User: The target is the cyclic di-GMP receptor atypical PilZ domain-containing protein from Chitinimonas.

Target sequence: MAAALSIDLDLPLAWLHAAPPPGTDGVLLLRVLALLEAAPPHLDDEDGPEALRWQALEARVDLTLQLLGQLLARGEPLPPTRPLVLHGGGASWLAATALPVGDVGTLVLHLSPRIPQPLYLSAHIDSCLAEAGGWRVNCSFQHLDAELQDWLEKTIFRRHRREIFERKHPHDD

Starting minibinder: SQEEAEEELEELLDQFEKQVDEWLKLIKELKEEYKKEEKKNGGNPDDPEEKEIFAMEFLEALEQFIEKAFKRMKEKRERREKR

Folding the sequences together gives this model.
Amino acid sequence: MAAALSIDLDLPLAWLHAAPPPGTDGVLLLRVLALLEAAPPHLDDEDGPEALRWQALEARVDLTLQLLGQLLARGEPLPPTRPLVLHGGGASWLAATALPVGDVGTLVLHLSPRIPQPLYLSAHIDSCLAEAGGWRVNCSFQHLDAELQDWLEKTIFRRHRREIFERKHPHDD
Amino acid sequence: SQEEAEEELEELLDQFEKQVDEWLKLIKELKEEYKKEEKKNGGNPDDPEEKEIFAMEFLEALEQFIEKAFKRMKEKRERREKR
């Protein structure tokens, strides 16, 4: 029997006592995240003209995303960063305040400082137990369509592989 | 002041629109360059190289994301103007 893959993260996150906002596209966000996190295909010369052109494109994309973030949020601060265990079916995190067991709402995850939109995941609070430093909250995701579920699992897998790589090469960012 | 805040918002909108225009122009140029290189090198368009696949997926996803975000920004401004 195989256990579900999970990853330990430290992310700005919040719980909304409401459904996800309309008009958010989690799949597109996760596709963009995947591409921003992917290494470009092998380049023979990282200082050559092609690599410099990709760097220039990425810099303009980052600036555009930063400006978009300022326009949409008008500089609203991120929620506090919390330790989180994330898997395809749910999440567990250390919250500052207790949450009602049985609540149905939205887990809001800020997956990257490079992307000004968070991921919104419908979820159910399964448990909330007092723990040193706060409250251990566990939730199960609800009503994720198949495509969003698939991209979430791909994102977890990609982040897991990156974590393994960084442990072997701690000075290679 | 309110006047200073409005001027800062207008400047931010101008900077955003400028960067979106430049970004989309650069993407268009890059797409055309990869098209030329594929043709010149005699590449098989039915079996493209990994570099070409990544570049096309990257450019396409980013275009979609920016266009969608731009649409959301325009809708947000239209709602404010109606009020």

Advisor: All structures and outcomes here are computed by a structural model, so they are plausible but untested by experiment.

User: The binder's Q19 lies against the target's L63 and L67. Is the Q19L variant predicted to bind less well than the starting design?

Advisor: Yes, less well, and the model cannot place it reliably. Leucine might suit those hydrophobic neighbours, but glutamine's polar tip may matter with the target's R60 nearby.

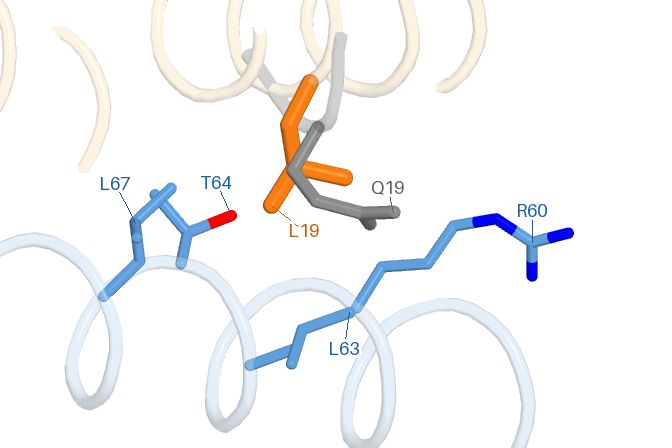
Q19L beside the target's R60, L63 and L67, with the old side chain gray, the new one orange and target residues blue. Each close-up shows one of several predicted models, with close polar atoms joined by dashes; the discussion ignores those that don't recur across predictions.

User: Tell me whether L9Y, V20A and K76I leave predicted binding better or worse. L9 rests on the target's R74, V20 grazes T64, and K76 brushes L71 and L72.

Advisor: Worse, with no dependable pose. Tyrosine adds bulk while alanine removes it, and either could disturb the fit, but the edits cannot be judged separately.

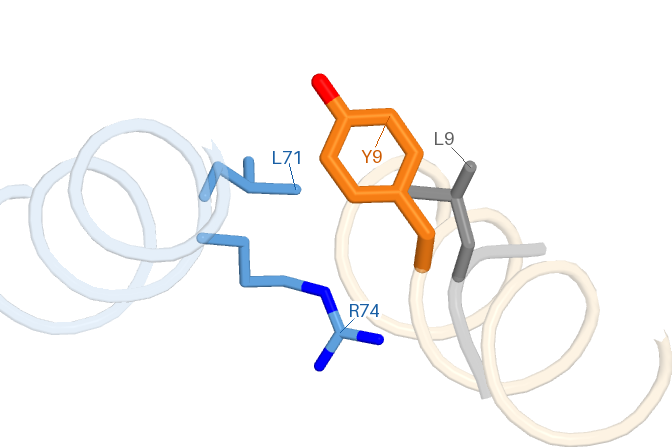
L9Y near the target's L71 and R74.

User: Do L12M, E50A and I66T bring about stronger predicted binding? The binder's E50 has no steady contact, while L12 touches the target's Q70 and L71, and I66 touches T64.

Advisor: No, predicted binding weakens and the placement is uncertain. A floppier methionine or a more polar threonine could loosen the hydrophobic packing.

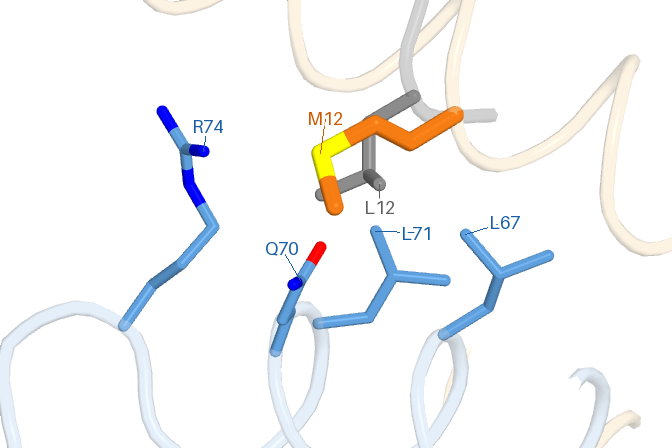
L12M with the target's L67, Q70, L71 and R74.

User: Tell me if L26W with F54W compromises binding. L26 meets the target's L57, and F54 meets its L35, P40, P41 and W54.

Advisor: Yes, modelled binding is compromised, and no clear arrangement emerges. Adding both tryptophans may crowd this end of the interface, though neither is isolated.

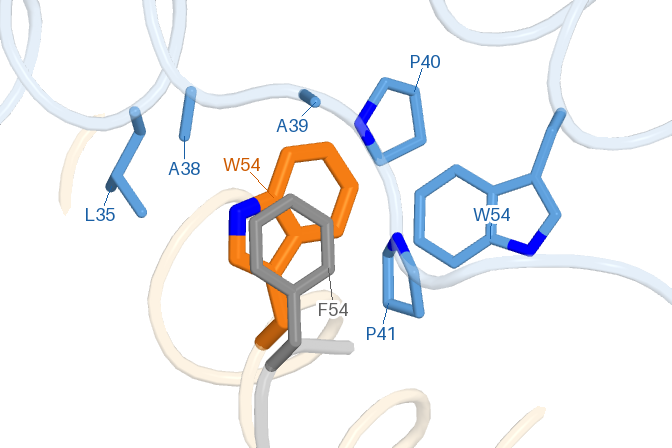
F54W among the target's L35, P40, P41 and W54.

User: A55 sits against the target's W54. Is the A55F variant expected to bind less well than the running best, still the starting design?

Advisor: No, it is expected to bind better, and it becomes the running best. F55 keeps that partner, probably covering more of the tryptophan ring than a methyl group can. Elsewhere, the binder's F58 gains contact with the target's L36, L62 with L65, and R72 with T24.

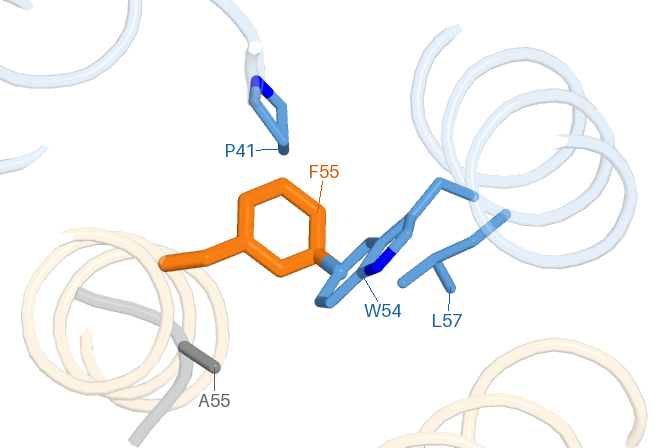
A55F beside the target's P41, W54 and L57.

User: Q19 now hydrogen-bonds to the target's R60 as well as touching L63 and L67. Tell me whether Q19S leaves predicted binding better or worse.

Advisor: Much worse, with no trustworthy pose. Serine is polar but probably too short to reach the arginine or cover the leucines.

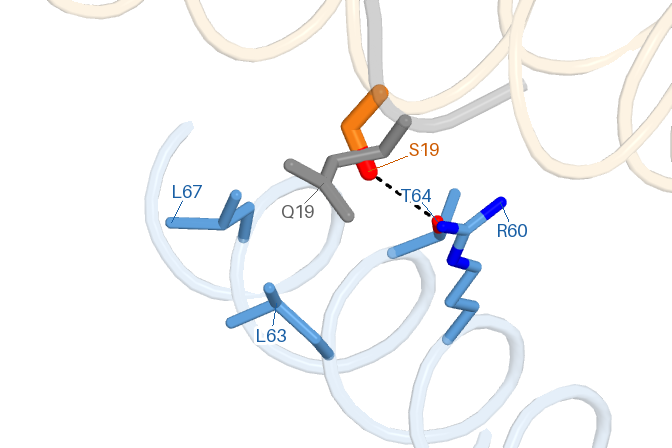
Q19S with the target's R60, L63 and L67.

User: K68 forms a salt bridge with the target's D25 and touches L28, while R72 lies on G23 and T24. Do K68D and R72L bring about stronger binding?

Advisor: No, computed binding weakens, and the binder's position is unresolved. D68 would put a negative charge near the target's D25, a plausible cost, though R72L may contribute.

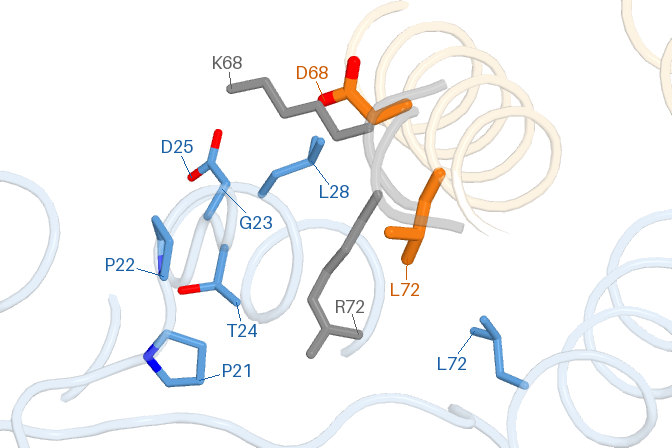
K68D and R72L near the target's G23, T24, D25 and L28.

User: Tell me if E33L with I66V compromises binding. E33 makes a salt bridge with the target's R53, and I66 contacts T64.

Advisor: Yes, in the prediction it does, leaving the pose in doubt. Leucine cannot pair with arginine's charge, and valine offers less packing surface. Either could be responsible.

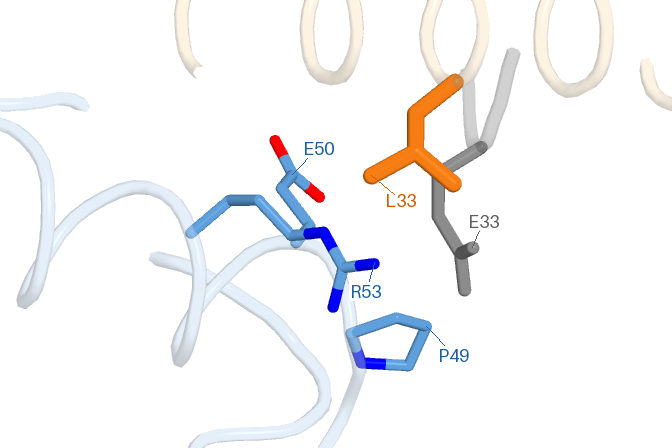
E33L near the target's E50 and R53.

User: Is Q19P, replacing the glutamine against the target's R60, L63 and L67, predicted to bind less well than the running best?

Advisor: Yes, far less well, without a convincing pose. Proline lacks the side-chain amide and probably also distorts the binder's first helix.

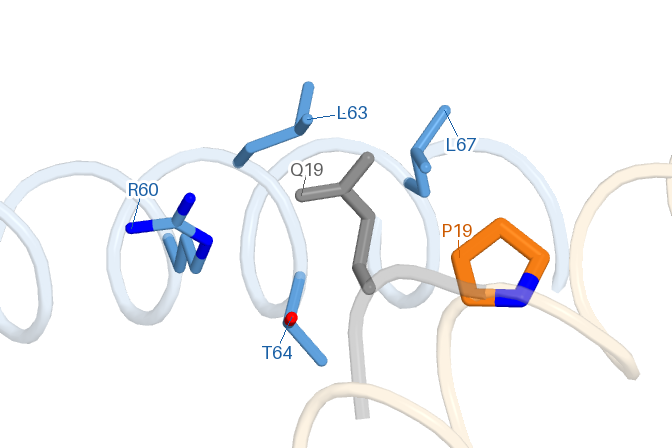
Q19P beside the target's R60, L63 and L67.

User: Tell me whether F55M with A69Y leaves expected binding better or worse. F55 leans on the target's W54, and A69 on L68.

Advisor: Much worse, and the model settles on no clear complex. Methionine gives up the aromatic ring, and tyrosine may not fit where alanine does. Their shares are unknown.

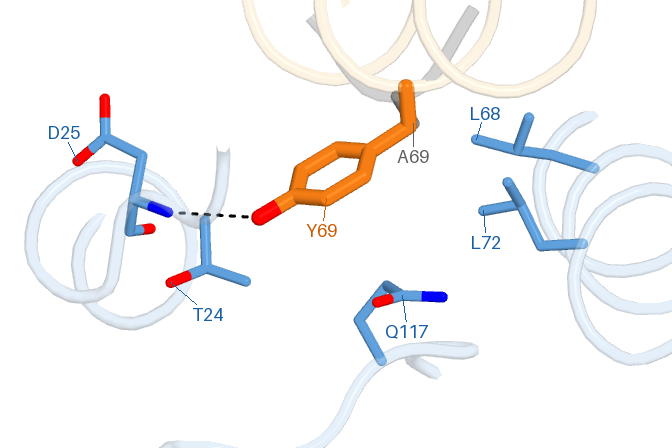
A69Y near the target's D25, L68, L72 and Q117.

User: The binder's E37 has no lasting contact with the target. Does E37K bring about stronger binding?

Advisor: No, predicted binding weakens, with an unreliable placement. The contacts do not explain this result.

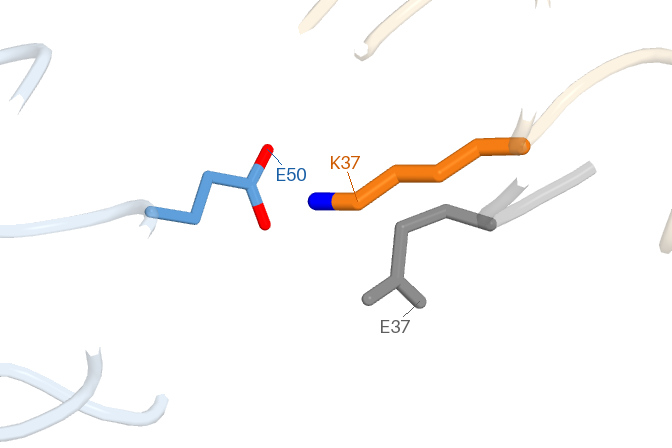
E37K near the target's E50, with the variant laid onto the earlier design's pose.

User: Tell me if F54W, Q64K and R72Q compromise binding. F54 currently touches the target's L35, Q64 touches L28, and R72 touches G23 and T24.

Advisor: Yes, modelled binding suffers badly, and no firm pose appears. K64 might be repelled by the target's R31, which Q64 hydrogen-bonds to in the starting design, but the combination hides the cause.

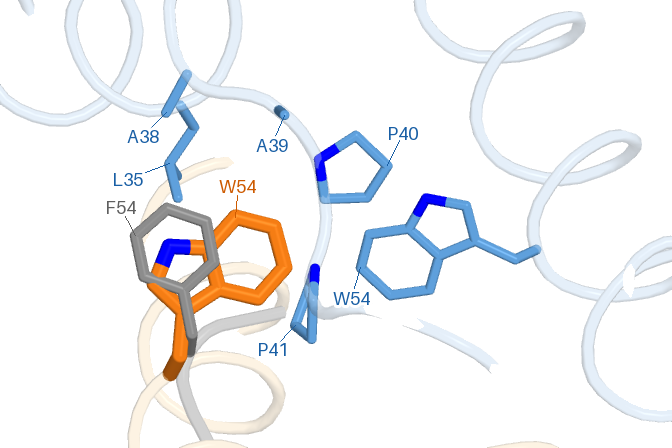
F54W with the target's L35, P40, P41 and W54.

User: Is a variant with Q19S, F54W and K76I predicted to bind less well than the running best? Q19 meets the target's R60, L63 and L67, F54 meets L35, and K76 has no steady partner.

Advisor: Yes, far less well, and its docking is uncertain. Q19S alone causes a large predicted loss, so this says little about the other edits.

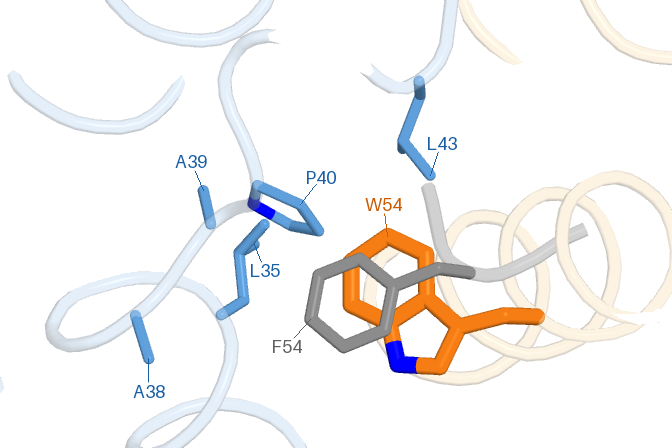
F54W near the target's L35, P40 and L43.

User: Tell me whether Q19S, F58Y and F65L leave computed binding better or worse. Q19 has those same partners, F58 contacts the target's L35, L36 and V61, and F65 spans L28, L29, V32, I115 and Q117.

Advisor: Much worse, with no credible pose. Again, shortening Q19 could account for it, masking any effect of the phenylalanine replacements.

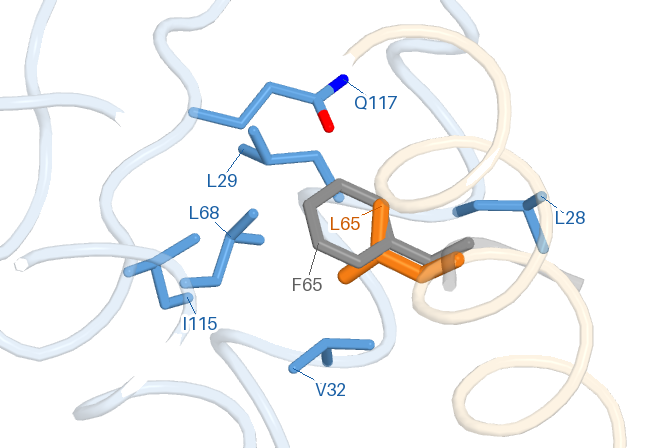
F65L among the target's L28, L29, V32, I115 and Q117.

User: Do Q19D and F55K bring about stronger binding? Q19 engages the target's R60, L63 and L67, and F55 covers its W54.

Advisor: No, predicted binding weakens sharply, and the complex is poorly defined. Aspartate could attract R60 but is shorter than glutamine, and both edits put charges against hydrophobic surfaces, which may be costly.

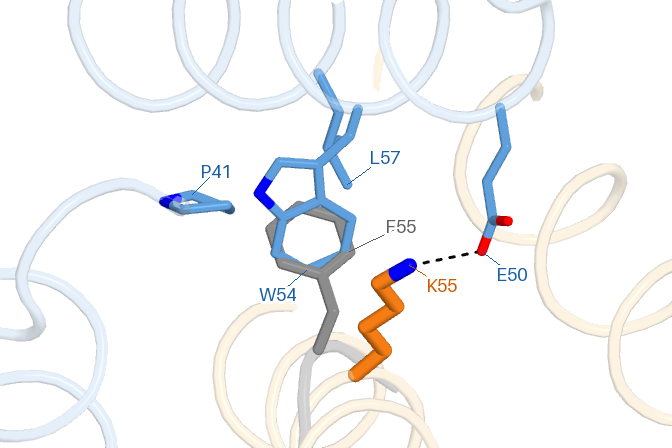
F55K beside the target's P41, E50, W54 and L57.

User: Tell me if W23L, F54W and F58Y compromise binding. W23 rests on the target's R60 and V61, F54 on L35, and F58 on L35, L36 and V61.

Advisor: They don't; they greatly strengthen predicted binding, giving a new running best. L23 keeps R60 and V61 and adds T64. The binder's W54 reaches the target's L35, P40, P41 and W54, while Y58 lies on its L35, W54 and L57. The binder's M73 gains L68, though L59 loses L57, L62 loses L65, and R72 loses T24.

Shrinking residue 23 may let the larger aromatics settle in. F54W and F58Y each appear in earlier variants with weaker predictions, so context seems to matter, but no edit earns the credit alone.

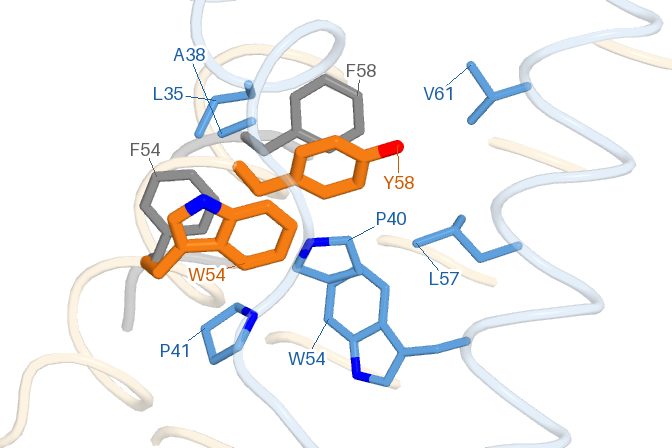
F54W and F58Y with the target's L35, P40, P41, W54 and L57.

User: L62 touches the target's V61, and R72 only skims L72 and Q117. Is the variant with L62I and R72Q expected to bind less well than the running best?

Advisor: No, it is expected to bind better, and both edits carry forward. I62 contacts the target's V32 as well as V61, while Q72 just brushes G23 and Q117. The binder's Q64 gains a hydrogen bond to R31, and K68 trades its D25 salt bridge for a hydrogen bond to the G23 backbone. K51 loses its salt bridge to the target's E50, and the binder's W54 leaves the target's W54.

Isoleucine's branching may fit better between the valines, though its effect cannot be separated from that of R72Q.

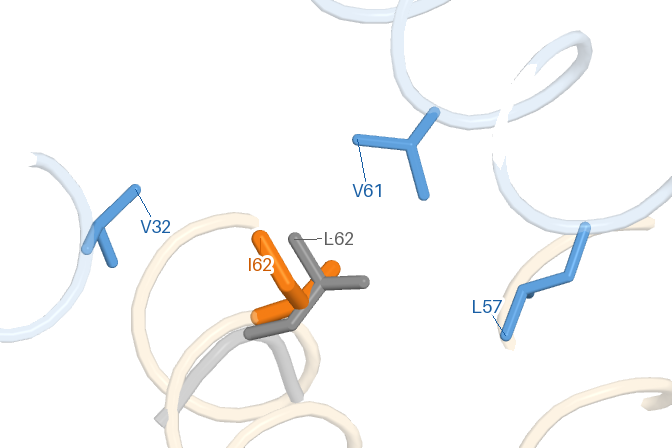
L62I with the target's V32, L57 and V61.

User: Tell me whether K51R with F65L leaves predicted binding better or worse. K51 lies on the target's P41, and F65 on L28, L29, V32, L65, I115 and Q117.

Advisor: Neither; predicted binding looks about equal, so the running best stays. R51 keeps P41, adds L43 and forms a salt bridge with the target's E50, while L65 retains only L28 and V32. The binder's I66 gains T64, but E57 loses R31 and L35, and K68 loses its bond to G23. Gains and losses may roughly cancel.

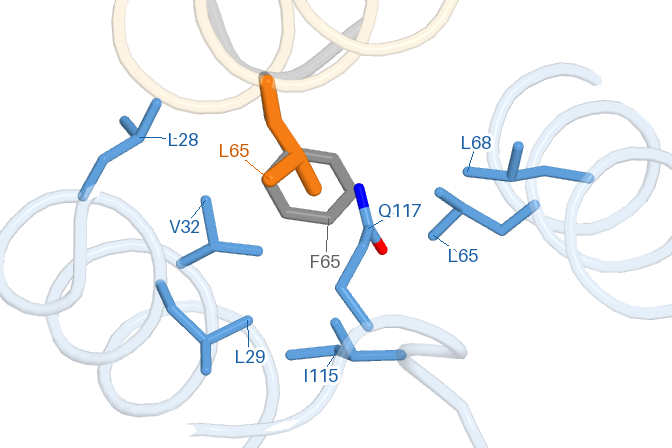
F65L beside the target's L28, L29, V32, L65, I115 and Q117.

User: Which design is best overall?

Advisor: The one carrying W23L, F54W, A55F, F58Y, L62I and R72Q. It is predicted to bind far better than the start, with a confidently modelled interface.

Final sequence: SQEEAEEELEELLDQFEKQVDELLKLIKELKEEYKKEEKKNGGNPDDPEEKEIWFMEYLEAIEQFIEKAFKQMKEKRERREKR

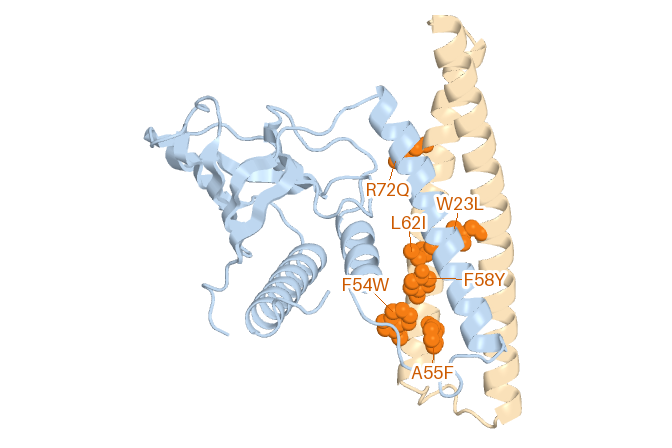
The final complex, with the target pale blue, the binder pale orange and side chains that differ from the start as orange spheres.

User: What does this target want from a binder?

Advisor: The predictions favor broad hydrophobic packing bordered by polar contacts. On the binder's first helix, L12, L13 and F16 cover the target's patch around L67 and L71, while L23, L26 and L30 follow V61 and L57. On the second, aromatic W54, F55 and Y58 gather around the target's L35, P41 and W54, with branched I62 between V32 and V61, and F65 beside L28. Only A55F shows a predicted gain by itself; the other retained edits are supported as sets.

Among polar residues, the predictions favor glutamine at 19, long enough to cover the target's L63 and L67 while hydrogen-bonding to R60. Acidic E22, E33 and E57 pair with its R60, R53 and R31, and Q64 also bonds to R31.

The predictions argue against leucine, serine or proline at 19, and against E37K. Less certainly, since these come in combinations, they discourage large rings at 26 or 69, losing the ring at 55, a positive charge at 64 and a negative one at 68.